# Reshaping a minibinder against an ArsR-family regulator

The target was an ArsR-family transcriptional regulator from Hyphomicrobiales, possibly a single domain: MADPTRRTIFEKLAAGSMNASALREGMEISQPAMSQHLGVLRVAGLVREERRGRFVNYEVDPEGLALIAQWLAKYRAYWPARMEALKLLLKDMDQ

The starting binder had 82 residues: SKEFEFIRKVLKENVEYYFGPKYAEEFKKRSAKAKTVEELFDILVYVAAMSGDPNAIEKTKLIFESLDAKLLNFYIDELINQ

Folding the sequences together gives this model.
């Protein structure tokens, strides 16, 4: 894990959208530092801004999540055949 | 690749946790020659069968689930640190 502060911010937003003040609760970082972290996450495609009335909220960006889901699906596709192969190997060995 | 080596490491650690150090060493030895993630999964299946563990199917399922969670974290970290 490269930056524990940015990871913590992302995990908080994964649990629900919130504004920068709410994100800073329980964190020992300044408002400018929070703004910088959110900027990095936004450029990375993991977080996006949402305006709610006169407040700006942050949320996980669905496009960033979709990219990660595509990467995970690549490996998940191989598991069912491997589970079947194990069952067959164990059946043969138990005979 | 960085992704391949991460998967290899996670699988070895889970084999050690669920099947013990003997079979983790067997996984390490066999996977040193592997070049694809599919080969890593084939080696996992072989080692799980070799263990003779009556719960090998359940433990292998748990290993795959653990890998899925660890890969999610790996990809998040890759994007956070671009």
């Amino acid at each position: 894990m490269a930056d524990p502060t940015r990871r913590t911010i992302f995990e908080k937003l994964a649990a629900g959208s919130m504004n920068a003040s709410a994100l800073r609760e329980g964190m020992e970082i300044s408002q400018p530092a929070m703004s910088q972290h959110l900027g990095v996450l936004r450029v990375a495609g993991l977080v996006r801004e949402e305006r709610r009335g006169r407040f700006v909220n942050y949320e996980v960006d669905p496009e960033g999540l979709a990219l990660i889901a595509q990467w995970l699906a690549k490996y998940r596709a191989y598991w069912p055949a491997r589970m079947e192969a194990l069952k067959l190997l164990l059946k043969d060995m138990d005979q | 690749s960085k992704e391949f080596e991460f998967i290899r490491k996670v699988l070895k650690e889970n084999v050690e946790y669920y099947f013990g150090p003997k079979y983790a060493e067997e996984f390490k030895k066999r996977s040193a020659k592997a070049k694809t993630v599919e080969e890593l999964f084939d080696i996992l299946v072989y080692v799980a069968a070799m263990s003779g563990d009556p719960n090998a199917i359940e433990k292998t399922k748990l290993i795959f689930e653990s890998l899925d969670a660890k890969l999610l974290n790996f990809y998040i970290d890759e994007l956070i640190n671009q």

The site was largely helical. Binder helix 3 lay along the target's Y75 to L89, while helix 4 ran from the target's L90, past W79 and W71, to a patch around R7, F10 and L41.

All structures and binding effects described here came from prediction, not experiment. Each change names a binder residue, and each variant was compared with the reference, the leading design at that point.

## A56F/Y75E

This pair was predicted to diminish binding greatly, and no reliable complex emerged. Binder Y75 had rested against the target's I68, W71 and L72, while A56 only grazed target L86 and L90. Putting a charge on that hydrophobic patch was plausibly costly, though the bulky phenylalanine may have contributed.

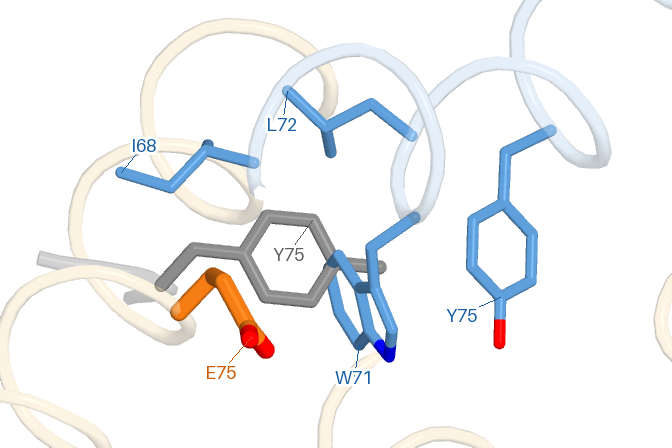
Y75E beside target I68, W71, L72 and Y75, with the old side chain gray, the new one orange and target residues blue. In every panel, a dashed line is a polar contact in that particular model; the text goes by what most predictions agree on, which may be fewer bonds.

## M50L/N73H/I80D

Computed binding went down. Position 50 stayed marginal, and H73 kept the hydrogen bond to target R7. D80 formed a salt bridge with target R6 but gave up isoleucine's packing against R6, R7 and L41. The ion pair probably did not repay that loss, although other helix 4 contacts shifted too.

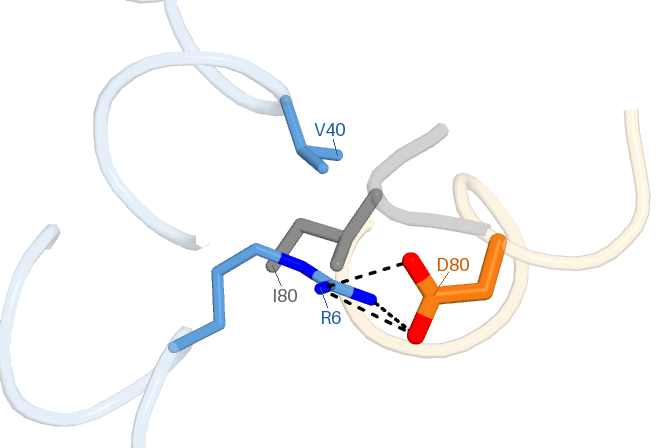
I80D near target R6 and V40, with the old binder laid onto the new pose.

## F64Y/N73E

These changes were predicted to be neutral. Y64 held target W79 and M83 but let go of R82. E73 made a salt bridge with target R7 while binder D77 lost its own, so one ion pair seemed simply to replace another.

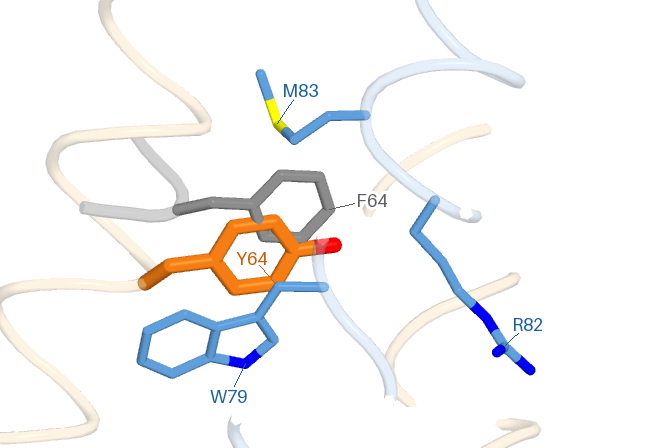
F64Y beside target W79, R82 and M83.

## A49N/Y75F

By the model, this variant was about as likely to bind as the reference. N49 still met target L89. Binder F75 kept the target's I68, W71 and L72 and added its Y75, which lost contact with binder E3 and F41. The ring at binder position 75 apparently mattered more than its hydroxyl.

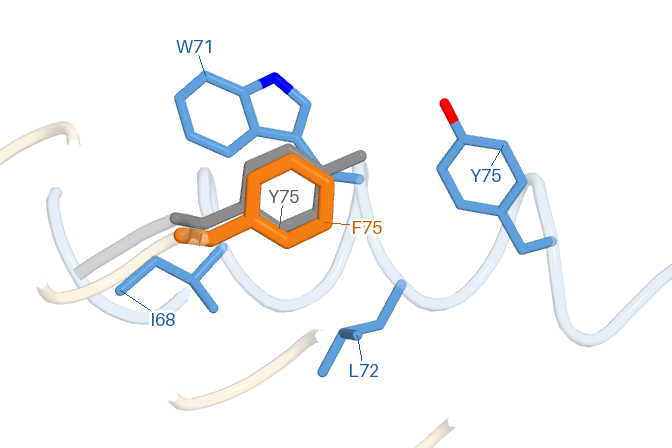
Y75F among target I68, W71, L72 and Y75.

## E38D/V45I

Computed binding held level. The shorter D38 traded a hydrogen bond and packing with target Y78 for a salt bridge and backbone hydrogen bond with R82. I45 touched the same target R82, A85 and L86 as valine, suggesting room for an extra carbon but little reward.

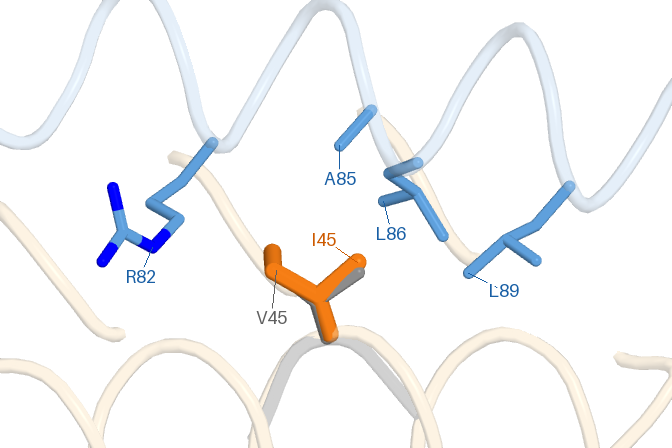
V45I beside target R82, A85, L86 and L89.

## E3M/A48L

The predicted effect was neutral. M3 gave up glutamate's hydrogen bond to target Y75 but lay against both that ring and W71. L48, despite its size, had less contact with target L86 than alanine had. Added hydrophobic bulk brought no evident return.

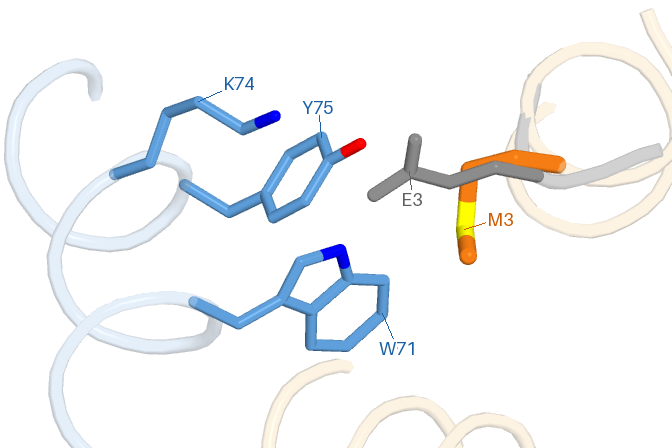
E3M near target W71, K74 and Y75.

## T60V/L72R

This pair was predicted to boost binding, and it became the reference. V60 retained target M83 and L86, and binder R72 still leaned on the target's L72. Valine has threonine's shape with a methyl in place of the hydroxyl, which may have suited those nonpolar neighbors. No contacts were gained, however, and neither change was tested alone.

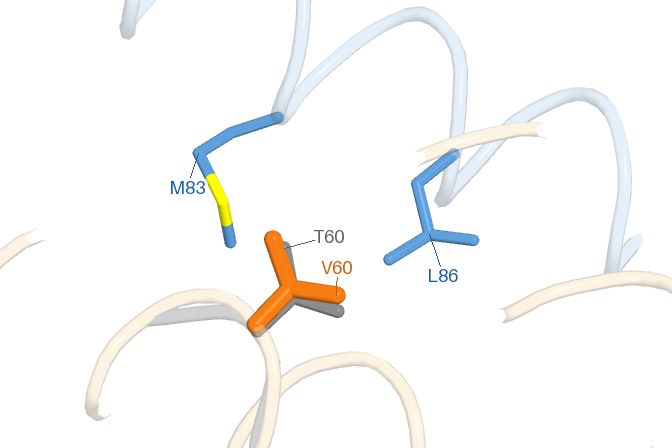
T60V against target M83 and L86.

## D42P/N81D

The score rated this variant level with the reference. P42 replaced a salt bridge to target R82 with simple packing, and binder E38 lost the bridge it had to R82 in the reference. D81 shed a hydrogen bond to the target's M1 backbone and contact with A2. These polar links appeared dispensable.

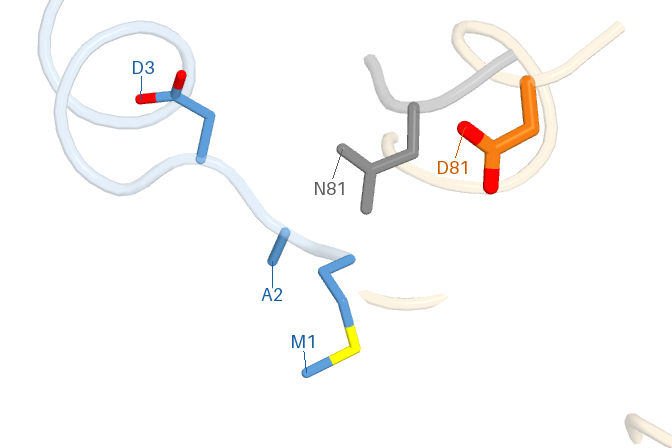
N81D near target M1, A2 and D3.

## V37E/L71Y

This variant was far less likely to bind, by the model, which could not place it with confidence. Binder V37 and L71 had both touched target Y75, with L71 also meeting target L72. A charge beside the ring, crowding by the larger tyrosine, or both could have been responsible.

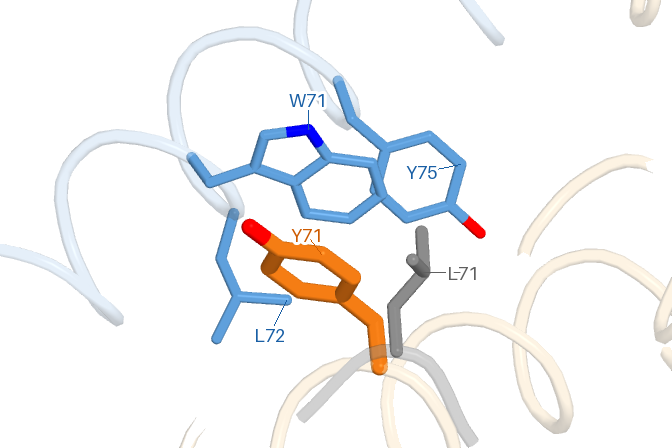
L71Y beside target W71, L72 and Y75.

## F64Y/D68Y

The combination was predicted to be deleterious. Y68 lay against target L72 and R76, sacrificing aspartate's salt bridge to R76 and contact with W79. Y64 kept only target W79, and binder F41 lost that residue. Since F64Y had been tolerated earlier, D68Y was the likelier cause.

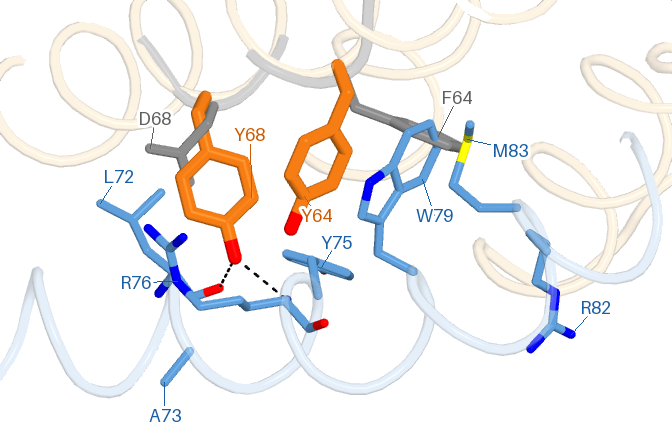
D68Y and F64Y near target L72, R76, W79 and M83.

## I57V/K61S

Computed binding was essentially unchanged. The shorter V57 retained target L86 and K87 but no longer reached L90. Position 61 merely brushed target M83 as either lysine or serine, so this end of helix 4 seemed to tolerate trimming.

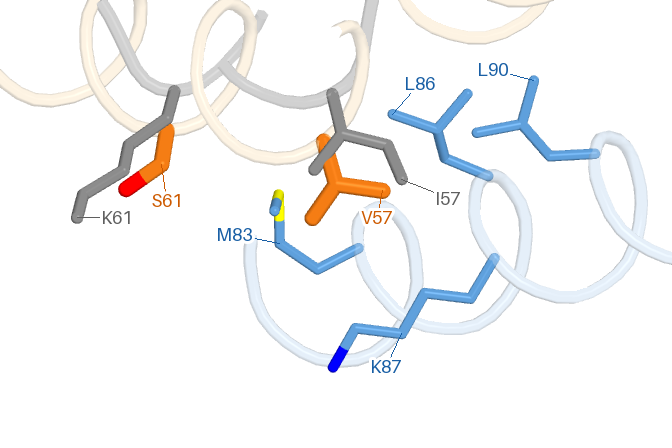
I57V and K61S beside target M83, L86, K87 and L90.

## E38Y/V45R/N81H

Computed binding fell steeply, leaving no trustworthy model of the complex. Binder E38 had engaged target Y78 and R82, V45 had nestled against R82, A85 and L86, and N81 had met M1 and A2. Arginine in valine's compact spot, beside a target arginine, was a plausible culprit, but the effects could not be separated.

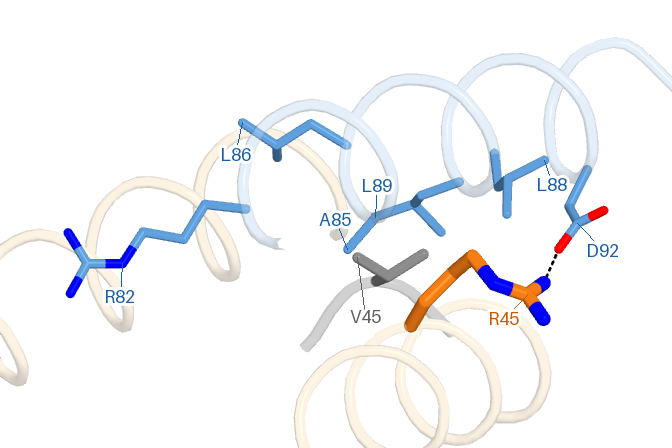
V45R among target R82, A85, L86 and L89.

## I7M/R72E

These changes were predicted to leave binding much as it was. M7 kept isoleucine's contact with target Y75, and binder E72 still touched the target's L72. Tolerance of a charge reversal suggested that the earlier gain owed more to V60 than to arginine's positive charge.

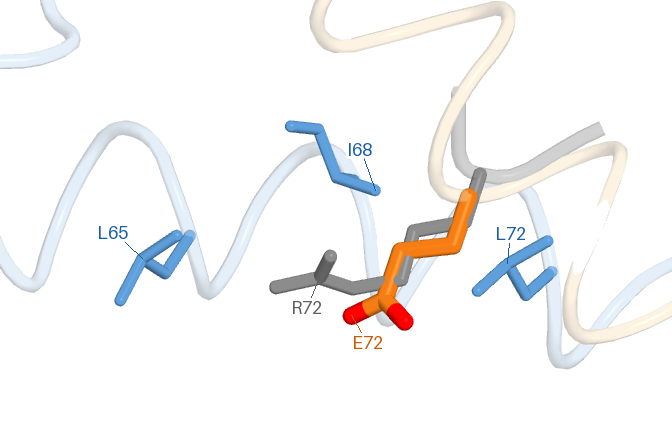
R72E near target L65, I68 and L72.

## V37A/L79M/I80M

This variant was superior by the score and became the new reference. A37 still touched target Y75, and M79 kept leucine's partners, target L46, I68 and W71. M80 retained target R6, R7, L41 and L46 while adding A2 and F10. Flexible methionine may have filled this patch more fully than branched isoleucine, though the credit belonged to the changes as a group.

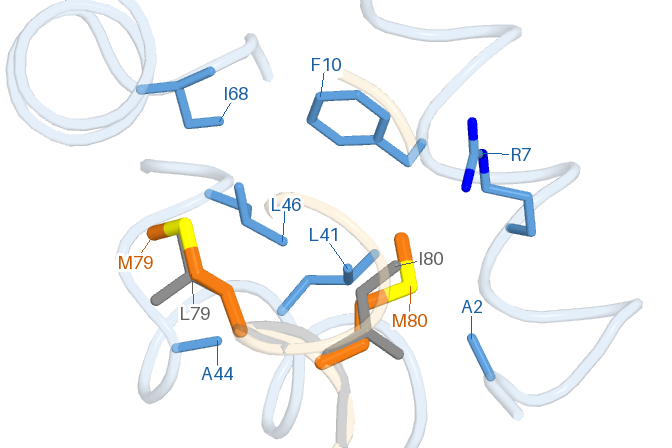
I80M and L79M among target A2, R7, F10, L41, L46 and I68.

## A48K/Y75D

The pair was predicted to be strongly deleterious, and its binding mode was uncertain. A48 had scarcely reached target L86, whereas binder Y75 had covered the target's I68, W71 and L72. As with Y75E, an acid replacing the ring probably suited that surface poorly, though the lysine could have shared the blame.

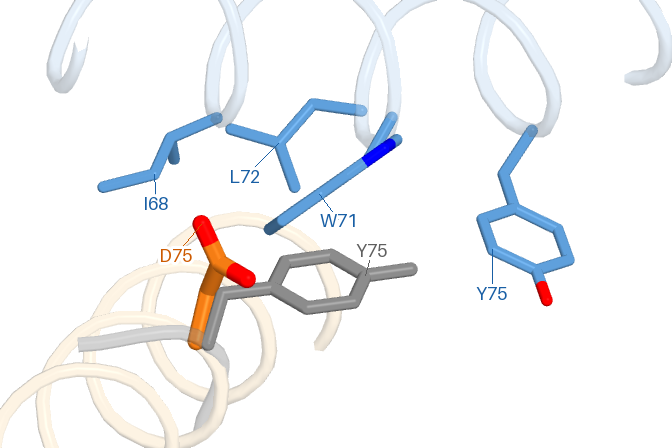
Y75D near target I68, W71, L72 and Y75, with the variant laid onto the earlier design's pose.

## F41Y/K61S/M79L

By the model, this variant was less likely to bind. Y41 gained a hydrogen bond to target W79 but lost phenylalanine's contact with target Y75. S61 met target M83, and L79 kept methionine's partners. K61S had been tolerated before, which pointed toward the added hydroxyl at 41 or the return to leucine.

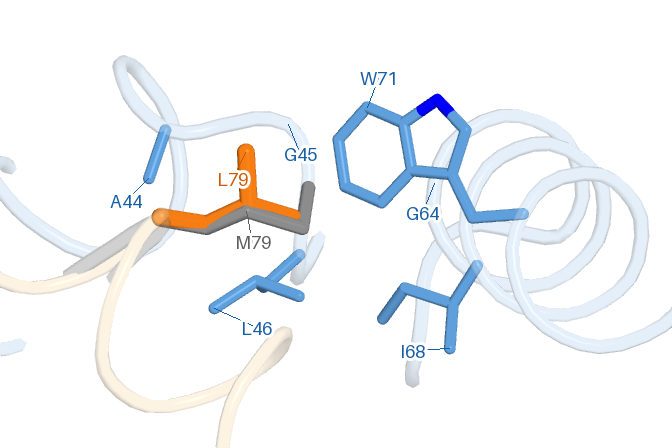
M79L beside target L46, I68 and W71.

## A37L/E38M/K61F

These changes were predicted to diminish binding. L37 added target Y78 to its contact with Y75, M38 added R82 to Y78, and F61 hardly reached target M83. Binder M80 lost target A2, but the contacts offered no clear explanation for the decline.

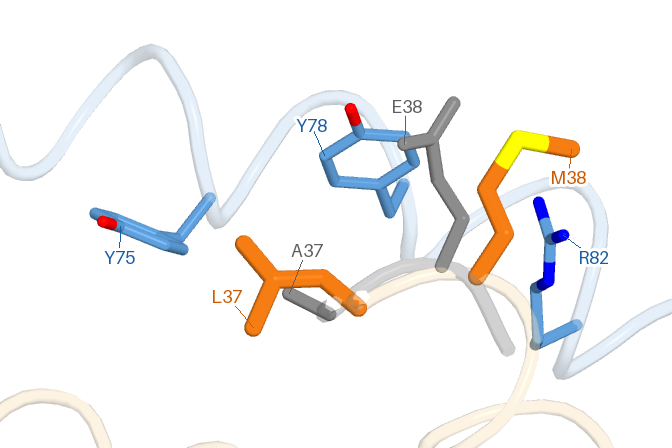
E38M and A37L beside target Y75, Y78 and R82.

## The final design and what the target asked for

The best design carried V37A/T60V/L72R/L79M/I80M: SKEFEFIRKVLKENVEYYFGPKYAEEFKKRSAKAKTAEELFDILVYVAAMSGDPNAIEKVKLIFESLDAKLRNFYIDEMMNQ

It was far superior to the start by the score, and its interface was predicted with confidence.

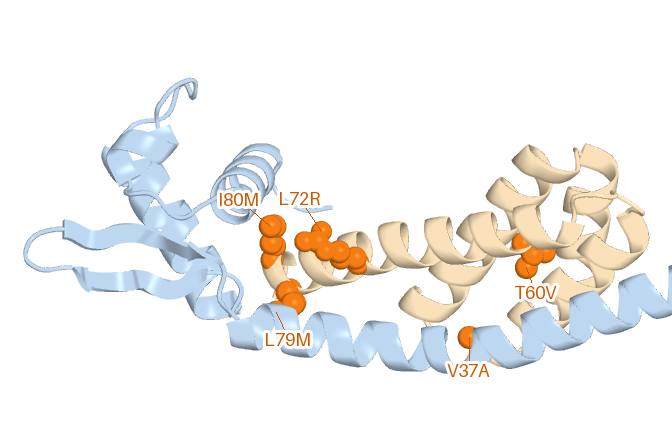
The final complex, with the target pale blue, the binder pale orange and side chains differing from the start as orange spheres.

The predictions favored a largely hydrophobic binder face. On helix 4, that meant an aromatic ring at 75 against target I68, W71 and L72, leucine at 71, an aromatic at 64 against target W79, and valine at 60 against target M83 and L86. Methionines at 79 and 80 suited the patch around target F10, L41 and L46. On helix 3, the predictions favored phenylalanine at 41 amid the target's aromatic rings, valine or isoleucine at 45, and a small nonpolar residue at 37.

Among polar contacts, binder D68 paired with target R76 seemed most worth keeping, while the links from 3, 42 and 81 appeared optional and position 72 accepted either charge. Although always made alongside other changes, the substitutions that the predictions argued against were charges at 37, 45, 75 or 80 and tyrosine at 68 or 71.